User: The target is the bacterial nucleoid-associated protein ENG98_00185.

Target sequence: MPKDMRQLMQQAQQMQTELQQAQAELADKTYEGTAGGGVVKATVKGSGQLVAVSFDPSVLDPEDPEMAGDLVVAAVNQAMATAADEASSAMGGLAGGMDLGGLLG

Starting minibinder sequence: SPMSPFARRRRRRIKRVLRQLAFIKRELRRYRRRHRHQHGELTEEEAEEAELARQIEQMVREVERSLRQLFERLAAAQ

Computed backbone of the complex, before any changes:
């Protein structure tokens, strides 16, 4: 048991740091999606931020820009689906291991 | 499906935070019970402890808010 409130403050600060690290790790993890057999690739962060799109030059046709746009949408949606699948796995583990209602209430 | 190594580390870290939070809240309740009927002038040490308790209570509220936001993000990713 802590003998004084200074020790308890140190433990509260450590707790806050641990949570900040967990939040940063979740937000910074990246996920990739592809479309058109790999000719378009999108990278998103767990935060939801789109951070990169790359193209194989063969998809960049000035007479059909709509196709490239459609493939970007598909690649981004796939990357988002991958991120959602990993988050769902992590959430299932938390629900199975924790009584969150009593602790956060 | 199997949880990735990163997801397992994150879960363990969050579990530690939840246990630390429960412990700190119990100690604050114990402190408040001991000082419920405190009257008159406080010693310098008692005044310092009261200020730290207020600061720790504020940190607890901030951590609880952050945890709620984190779980909402995890649920929204579905």
């Amino acid at each position: 048991m802590p003998k004084d409130m200074r020790q308890l403050m140190q433990q509260a600060q450590q707790m806050q740091t641990e949570l900040q690290q967990a939040q940063a790790e979740l937000a910074d993890k990246t996920y990739e999606g592809t479309a058109g057999g790999g000719v378009v690739k999108a990278t998103v962060k767990g935060s939801g931020q789109l951070v990169a799109v790359s193209f194989d030059p063969s998809v960049l046709d000035p007479e059909d820009p709509e196709m490239a746009g459609d493939l970007v949408v598909a690649a981004v949606n796939q990357a988002m689906a991958t991120a959602a699948d990993e988050a769902s796995s992590a959430m299932g583990g938390l629900a199975g291991g924790m009584d969150l209602g009593g602790l956060l209430g | 499906s199997p949880m990735s190594p990163f997801a397992r580390r994150r879960r363990r870290r969050i579990k530690r935070v939840l246990r630390q939070l429960a412990f700190i809240k119990r100690e604050l309740r114990r402190y408040r019970r001991r000082h419920r009927h405190q009257h008159g002038e406080l010693t310098e040490e008692e005044a310092e402890e009261a200020e730290l308790a207020r600061q720790i209570e504020q940190m607890v509220r901030e951590v609880e808010r952050s945890l709620r936001q984190l779980f909402e993000r995890l649920a929204a990713a579905q």

Model: Every structure and every effect on binding here is a computed prediction, not a measurement.

User: What does p.Arg30Tyr/p.Leu52Tyr do to the starting binder?

Model: Predicted affinity is essentially unchanged, so the starting sequence remains the working design. In the binder's second helix, Leu52 rests against target Met5 and Arg6, whereas tyrosine lies against Met9. In its first helix, Arg30 only grazes target Met1, and Tyr30 finds no lasting partner. The pair seems to move contacts around without a net gain.

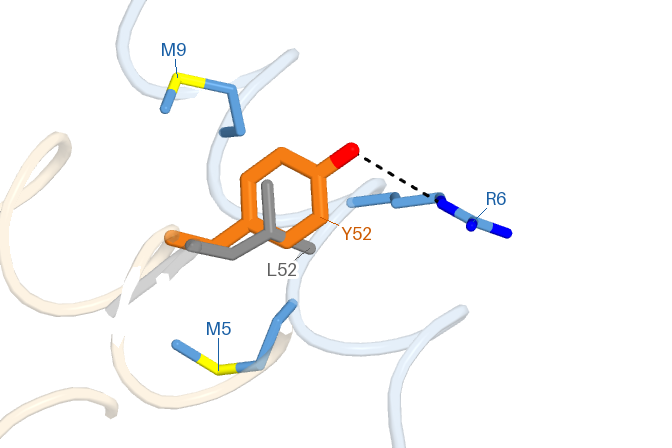
The p.Leu52Tyr mutation beside target Met5, Arg6 and Met9, with the old side chain gray, the new one orange and target residues blue. Here and below, any dashes link polar atoms that lie close in one sampled model; the description keeps to bonds found in a majority of the models.

User: What about p.Phe71Leu/p.Arg73Gln, toward the end of the second helix?

Model: The pair is computed to be neutral and is not kept. Binder Phe71 touches target Leu100, while leucine meets Met91 and Leu104, plausibly an even exchange of hydrophobic partners. Binder position 73 hardly reaches the target as either arginine or glutamine. Elsewhere, binder Glu62 loses its hydrogen bond to target Gln16.

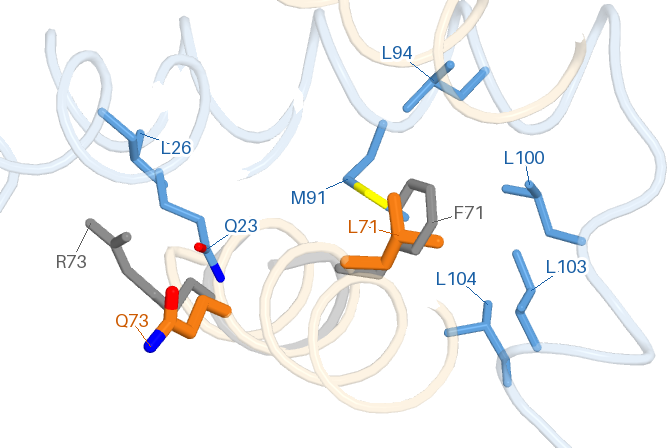
The p.Phe71Leu/p.Arg73Gln mutations with target Leu26, Met91, Leu100 and Leu104.

User: How does p.Gln20Met fare in the first helix?

Model: Predicted affinity holds level, and the working design keeps Gln20. Glutamine lies against target Met15, and methionine retains that contact while also reaching Gln11 and Gln14. Touching more of the target does not in itself improve a prediction.

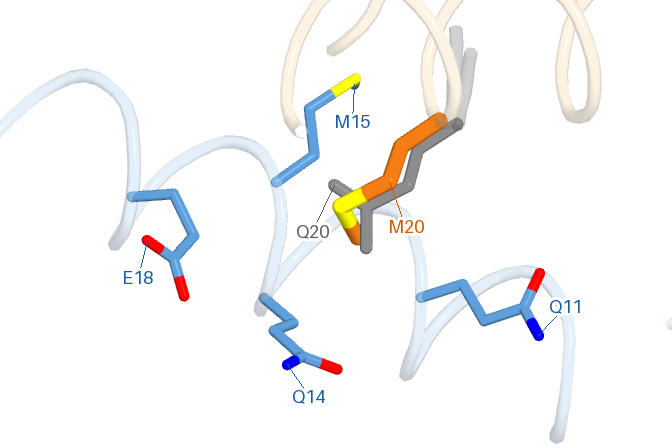
The p.Gln20Met mutation with target Gln11, Gln14 and Met15.

User: And the same substitution in the second helix, p.Gln55Met?

Model: This is also computed to be neutral, so it is left out. Both side chains lean on target Met9. Methionine is chemically a natural neighbor for another methionine, but the nonpolar stretch of glutamine may already cover it well enough.

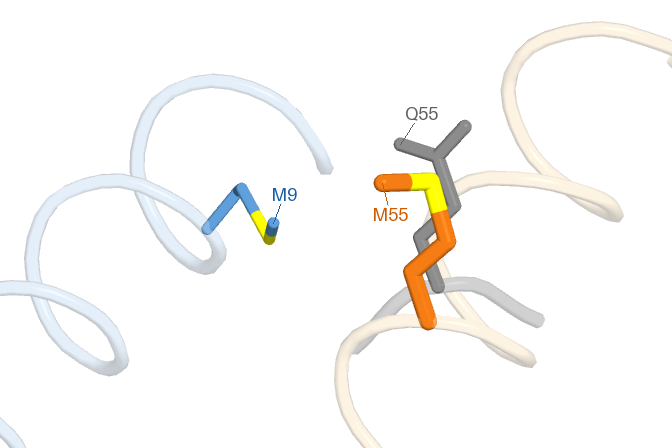
The p.Gln55Met mutation next to target Met9.

User: What happens with p.Val63Ser?

Model: There is no appreciable shift in predicted affinity, and valine stays. From the binder's second helix, Val63 contacts target Met15, Gln16 and Leu19, while the smaller, polar serine keeps only Met15. Binder Val17 picks up target Met15 and binder Leu67 picks up target Leu103, which may offset the loss.

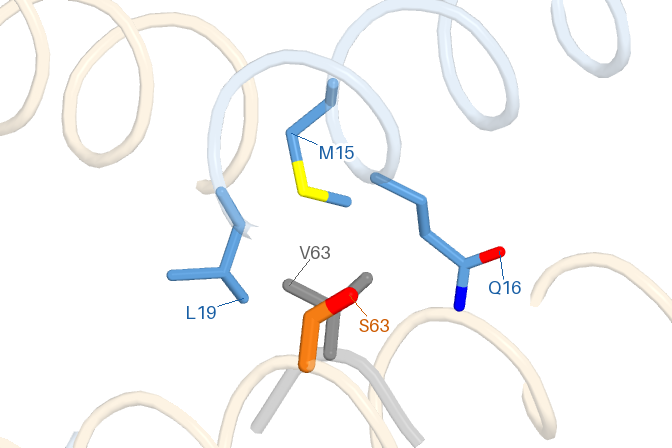
The p.Val63Ser mutation with target Met15, Gln16 and Leu19.

User: What does p.Glu64Gln do, one position along?

Model: Predicted affinity rises, and Gln64 enters the working design. Glutamate only brushes target Leu103, whereas glutamine hydrogen-bonds to that residue's backbone and sits against Leu104. A glutamine amide can donate a hydrogen bond to a backbone carbonyl, which a charged glutamate cannot. Removing a negative charge near the target's C-terminus may also help. In the first helix, binder Leu18 and Arg19 gain contacts with target Leu100 and Met98, respectively.

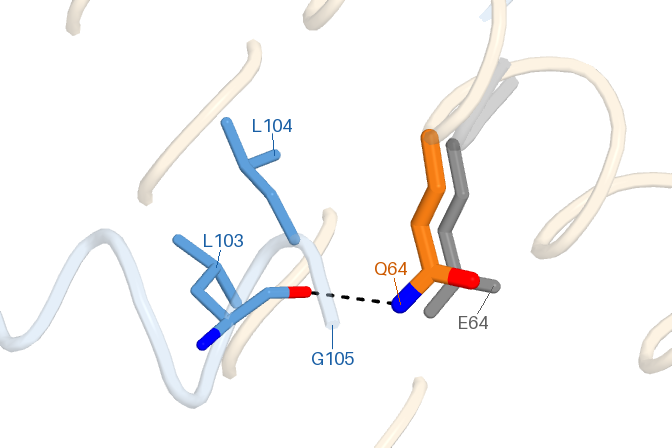
The p.Glu64Gln mutation with target Leu103, Leu104 and Gly105.

User: On that background, how does p.Leu74Tyr turn out?

Model: It is computed to be favorable and is carried forward with Gln64. Near the end of the binder's second helix, Leu74 contacts target Leu26, Ala87 and Met91. Tyrosine keeps Leu26 and Ala87, while binder Leu70 takes up Met91. Binder Ala7 and Arg10 also settle against target Ala90 and Glu25, respectively. Tyrosine's own contacts do not explain the gain, though the larger ring may change how this end of the binder sits.

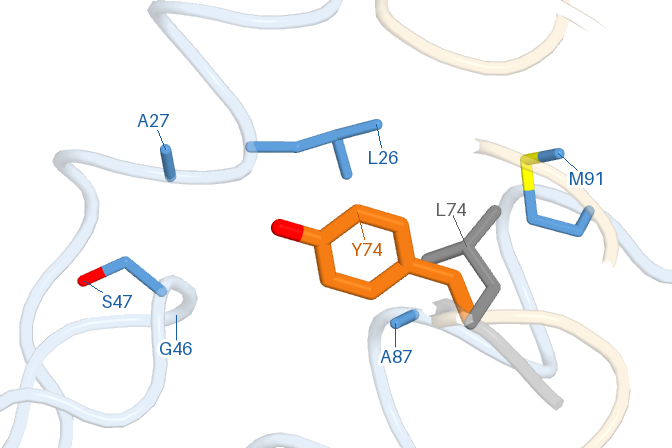
The p.Leu74Tyr mutation with target Leu26, Gly46, Ser47, Ala87 and Met91.

User: What comes of p.Phe23Tyr/p.Arg68Lys?

Model: Predicted affinity stays about where it is, so neither is adopted. Binder Phe23 touches target Leu8 and Gln11, and tyrosine retains only Leu8. At binder position 68, lysine does what arginine does, lying against target Leu104 and hydrogen-bonding to its backbone. Both mutations are conservative, which fits the result.

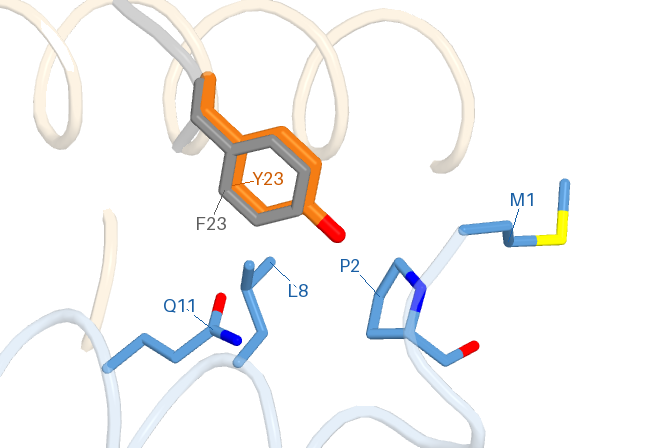
The p.Phe23Tyr mutation with target Met1, Pro2, Leu8 and Gln11.

User: What if the binder takes on a charge with p.Leu52Lys?

Model: The computed effect is negligible, and leucine remains. It contacts target Met5, Arg6 and Met9 in the working design, and lysine keeps Met5 and Arg6, probably using its long hydrocarbon stem. Together with the tyrosine trial, this suggests a tolerant position.

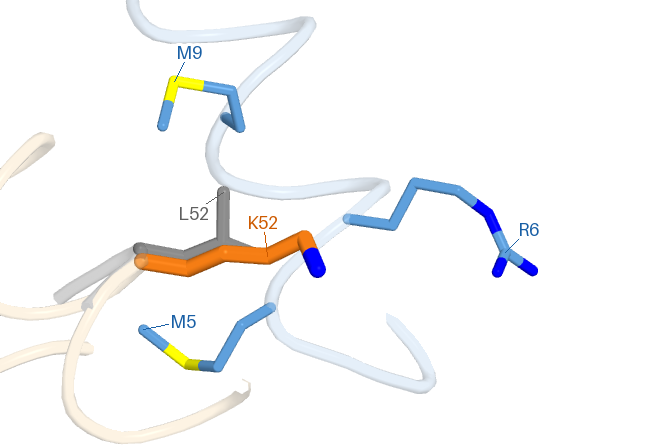
The p.Leu52Lys mutation with target Met5, Arg6 and Met9.

User: How about p.Val17Met/p.Lys25Trp, both in the first helix?

Model: Predicted affinity falls, and the pair is dropped. Binder Lys25 hydrogen-bonds to the backbone of target Gly102 and Leu103, while tryptophan makes no stable contact. Binder Met17 touches target Glu18 and Leu19 just as valine does, but binder Arg13 and Arg16 lose their salt bridges to Glu18. The longer methionine may disturb that region, or tryptophan may suit the target's tail poorly. This trial cannot separate the two.

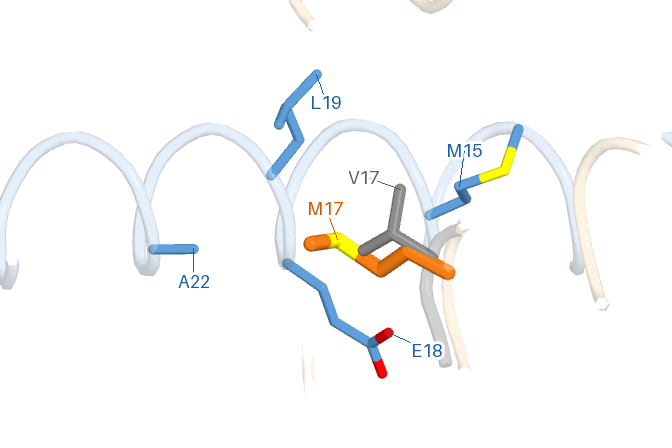
The p.Val17Met mutation with target Met15, Glu18, Leu19 and Ala22.

User: What is the result of p.Leu67Met/p.Arg68Met?

Model: The pair is computed to be neutral, leaving the working design as it is. Binder Met67 reproduces leucine's contacts with target Leu19 and Leu104. Binder Met68 still lies along target Leu104 but gives up arginine's hydrogen bond to its backbone, so that bond appears dispensable in this setting.

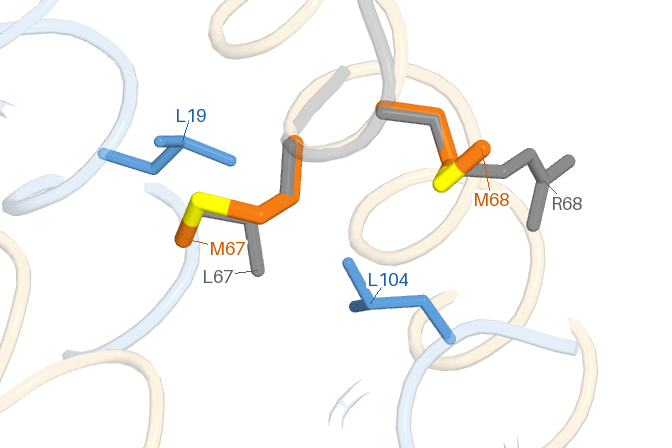
The p.Leu67Met/p.Arg68Met mutations with target Leu19 and Leu104.

User: And p.Lys25Met/p.Ser66Ala?

Model: Predicted affinity hardly moves, and neither is retained. Binder Met25 loses lysine's hydrogen bonds to the backbone of target Gly102 and Leu103. Binder Ala66 only skims target Leu19, where serine makes firmer contact. Since those bonds can go here without a penalty, their loss alone probably does not explain the result of p.Val17Met/p.Lys25Trp.

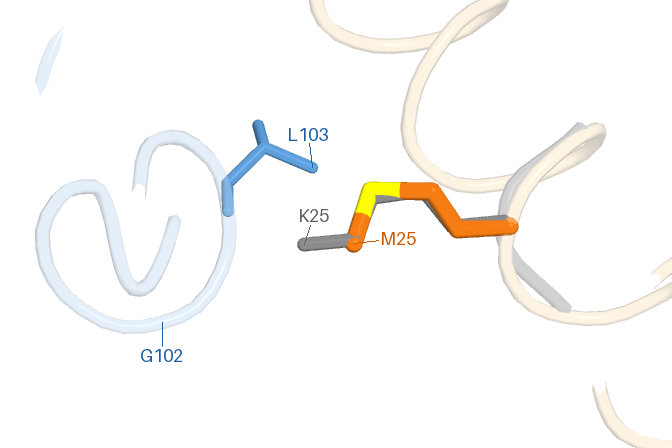
The p.Lys25Met mutation with target Gly102 and Leu103.

User: What does p.Phe6Ile/p.Glu62Asp do?

Model: It is computed to be unfavorable and is set aside. Early in the binder's first helix, Phe6 nestles against target Glu25, Leu26, Lys29 and Glu86, and isoleucine holds on to none of them. Binder Ala7 also loses target Ala90. In the second helix, the shorter Asp62 lacks glutamate's hydrogen bond to target Gln16. That bond also disappears in the neutral p.Phe71Leu/p.Arg73Gln trial, so the missing ring is the likelier cause, though it is not isolated here.

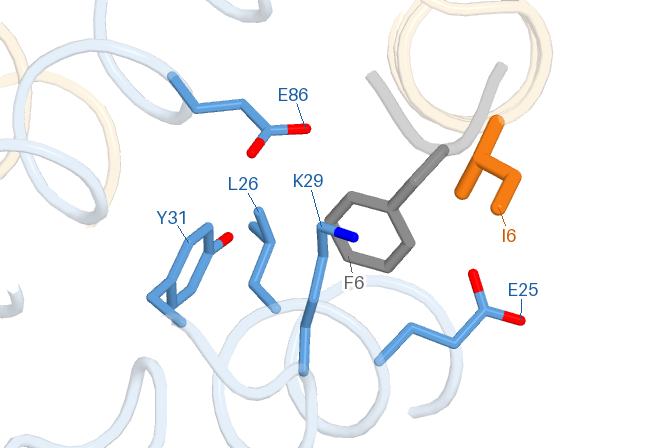
The p.Phe6Ile mutation with target Glu25, Leu26, Lys29 and Glu86.

User: How does p.Phe23His compare with the working design?

Model: The two have similar predicted affinity, so phenylalanine stays. Histidine exchanges the ring's packing against target Leu8 and Gln11 for a hydrogen bond to Gln11. With both a nonpolar and a polar neighbor, this site seems to accept either kind of ring.

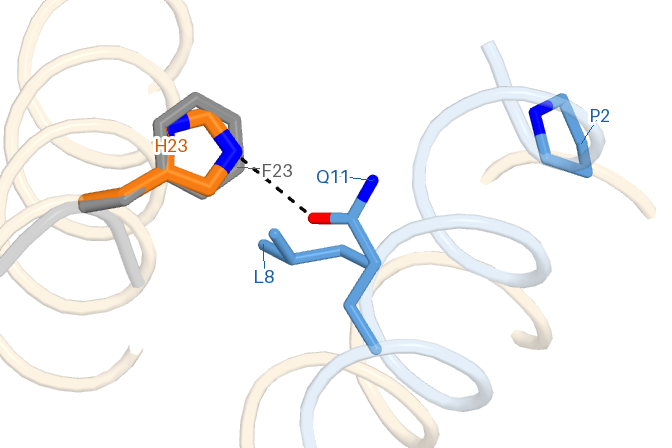
The p.Phe23His mutation with target Pro2, Leu8 and Gln11.

User: What about p.Tyr31Ala, farther along the first helix?

Model: It makes no clear difference to predicted affinity and is not carried forward. Binder Tyr31 rests on target Met5, while alanine has no lasting contact. The ring lies at the edge of the interface and apparently contributes little there.

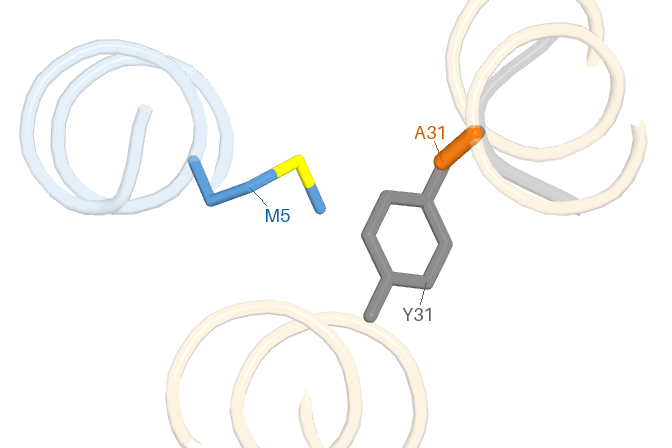
The p.Tyr31Ala mutation beside target Met5.

User: And p.Phe6Ala?

Model: Here predicted affinity falls, so the binder keeps Phe6. Alanine loses the ring's contacts with target Glu25, Leu26, Lys29 and Glu86, and binder Ala7 and Arg11 no longer lie against target Ala90. This single mutation shows that position 6 matters to the prediction. A broad ring can probably span the leucine and the nonpolar stems of the charged residues around it, as neither alanine nor isoleucine does.

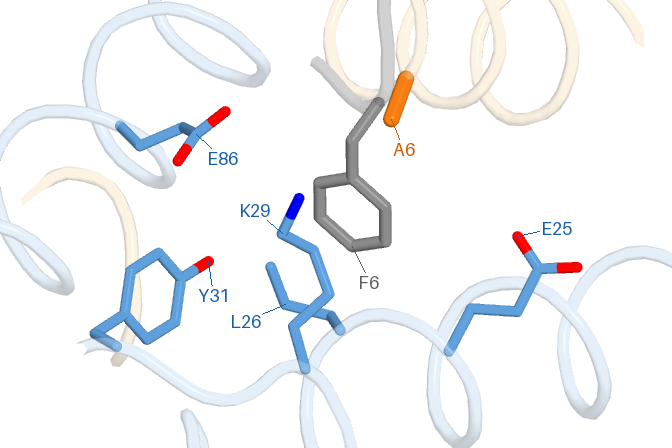
The p.Phe6Ala mutation with target Glu25, Leu26, Lys29 and Glu86.

User: What follows from reversing a charge with p.Glu27Lys?

Model: The reversal is computed to be neutral, and glutamate remains. Either side chain reaches from the binder's first helix to target Leu8. That contact likely relies on the carbon chain they have in common, with little role for the charge at the tip.

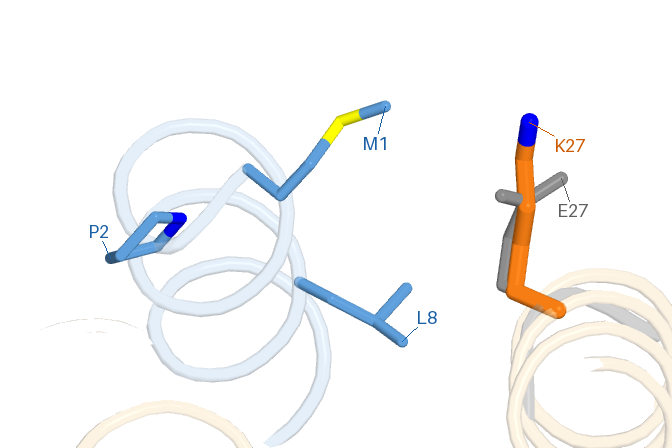
The p.Glu27Lys mutation with target Met1, Pro2 and Leu8.

User: How does p.Arg10Phe/p.Arg13Val fare in the first helix?

Model: Predicted affinity rises, and both join the working design. Binder Arg10 lies against target Glu25 and Leu26 and forms a salt bridge with Glu25. Phenylalanine keeps Leu26 and adds Ala22, Ala90 and Met91, a hydrophobic patch well matched to an aromatic ring.

Binder Arg13 forms salt bridges with target Glu18 and Glu25, hydrogen-bonds to Gln21 and touches Ala22, and valine keeps only Ala22. Binder Arg11 gains a hydrogen bond to the backbone of target Ala90, and the backbone of binder Tyr74 gains one to target Ser88. Covering nonpolar surface seems to outweigh the lost salt bridges, but neither mutation can be credited alone.

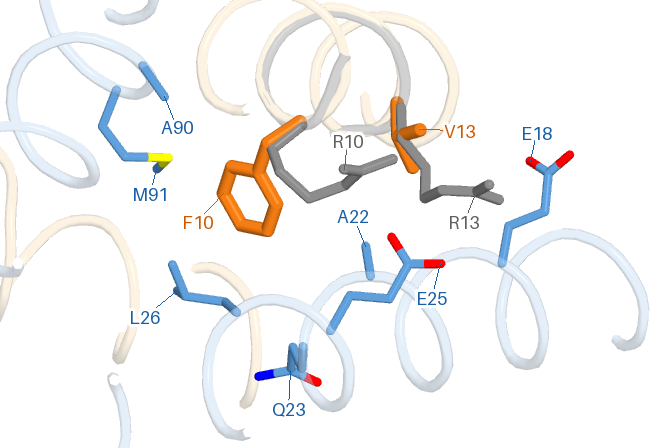
The p.Arg10Phe/p.Arg13Val mutations with target Glu18, Ala22, Glu25, Leu26, Ala90 and Met91.

User: Which design comes out best overall?

Model: It is the one carrying p.Arg10Phe/p.Arg13Val/p.Glu64Gln/p.Leu74Tyr. Its predicted binding is far better than that of the starting design, and its interface is modelled with confidence.

Final sequence: SPMSPFARRFRRVIKRVLRQLAFIKRELRRYRRRHRHQHGELTEEEAEEAELARQIEQMVREVQRSLRQLFERYAAAQ

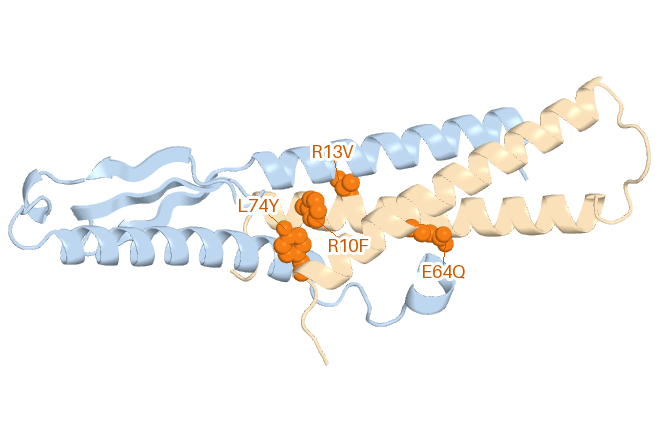
The whole final complex, with the target pale blue, the binder pale orange and the side chains that differ from the start as orange spheres.

User: What does this target want from a binder?

Model: The predictions favor aromatic side chains around target Leu26 and the nearby Ala87, Ala90 and Met91, supplied by binder Phe6, Phe10 and Tyr74. The evidence for Phe10 comes only in combination with the small, nonpolar Val13. They also favor a neutral hydrogen-bond donor at binder position 64, facing the backbone of target Leu103.

Along the rest of the modelled interface, binder Val17, Leu21, Ile24, Val63 and Leu67 cover target Met15 and Leu19, while binder Ile14, Leu18 and Phe71 meet the target's hydrophobic C-terminal stretch. Binder positions 23, 27, 31, 52 and 55, facing the target's N-terminal region, tolerate the mutations tried but gain nothing from them.

The predictions argue against replacing binder Phe6 with a smaller aliphatic residue, and against pairing methionine at position 17 with tryptophan at 25.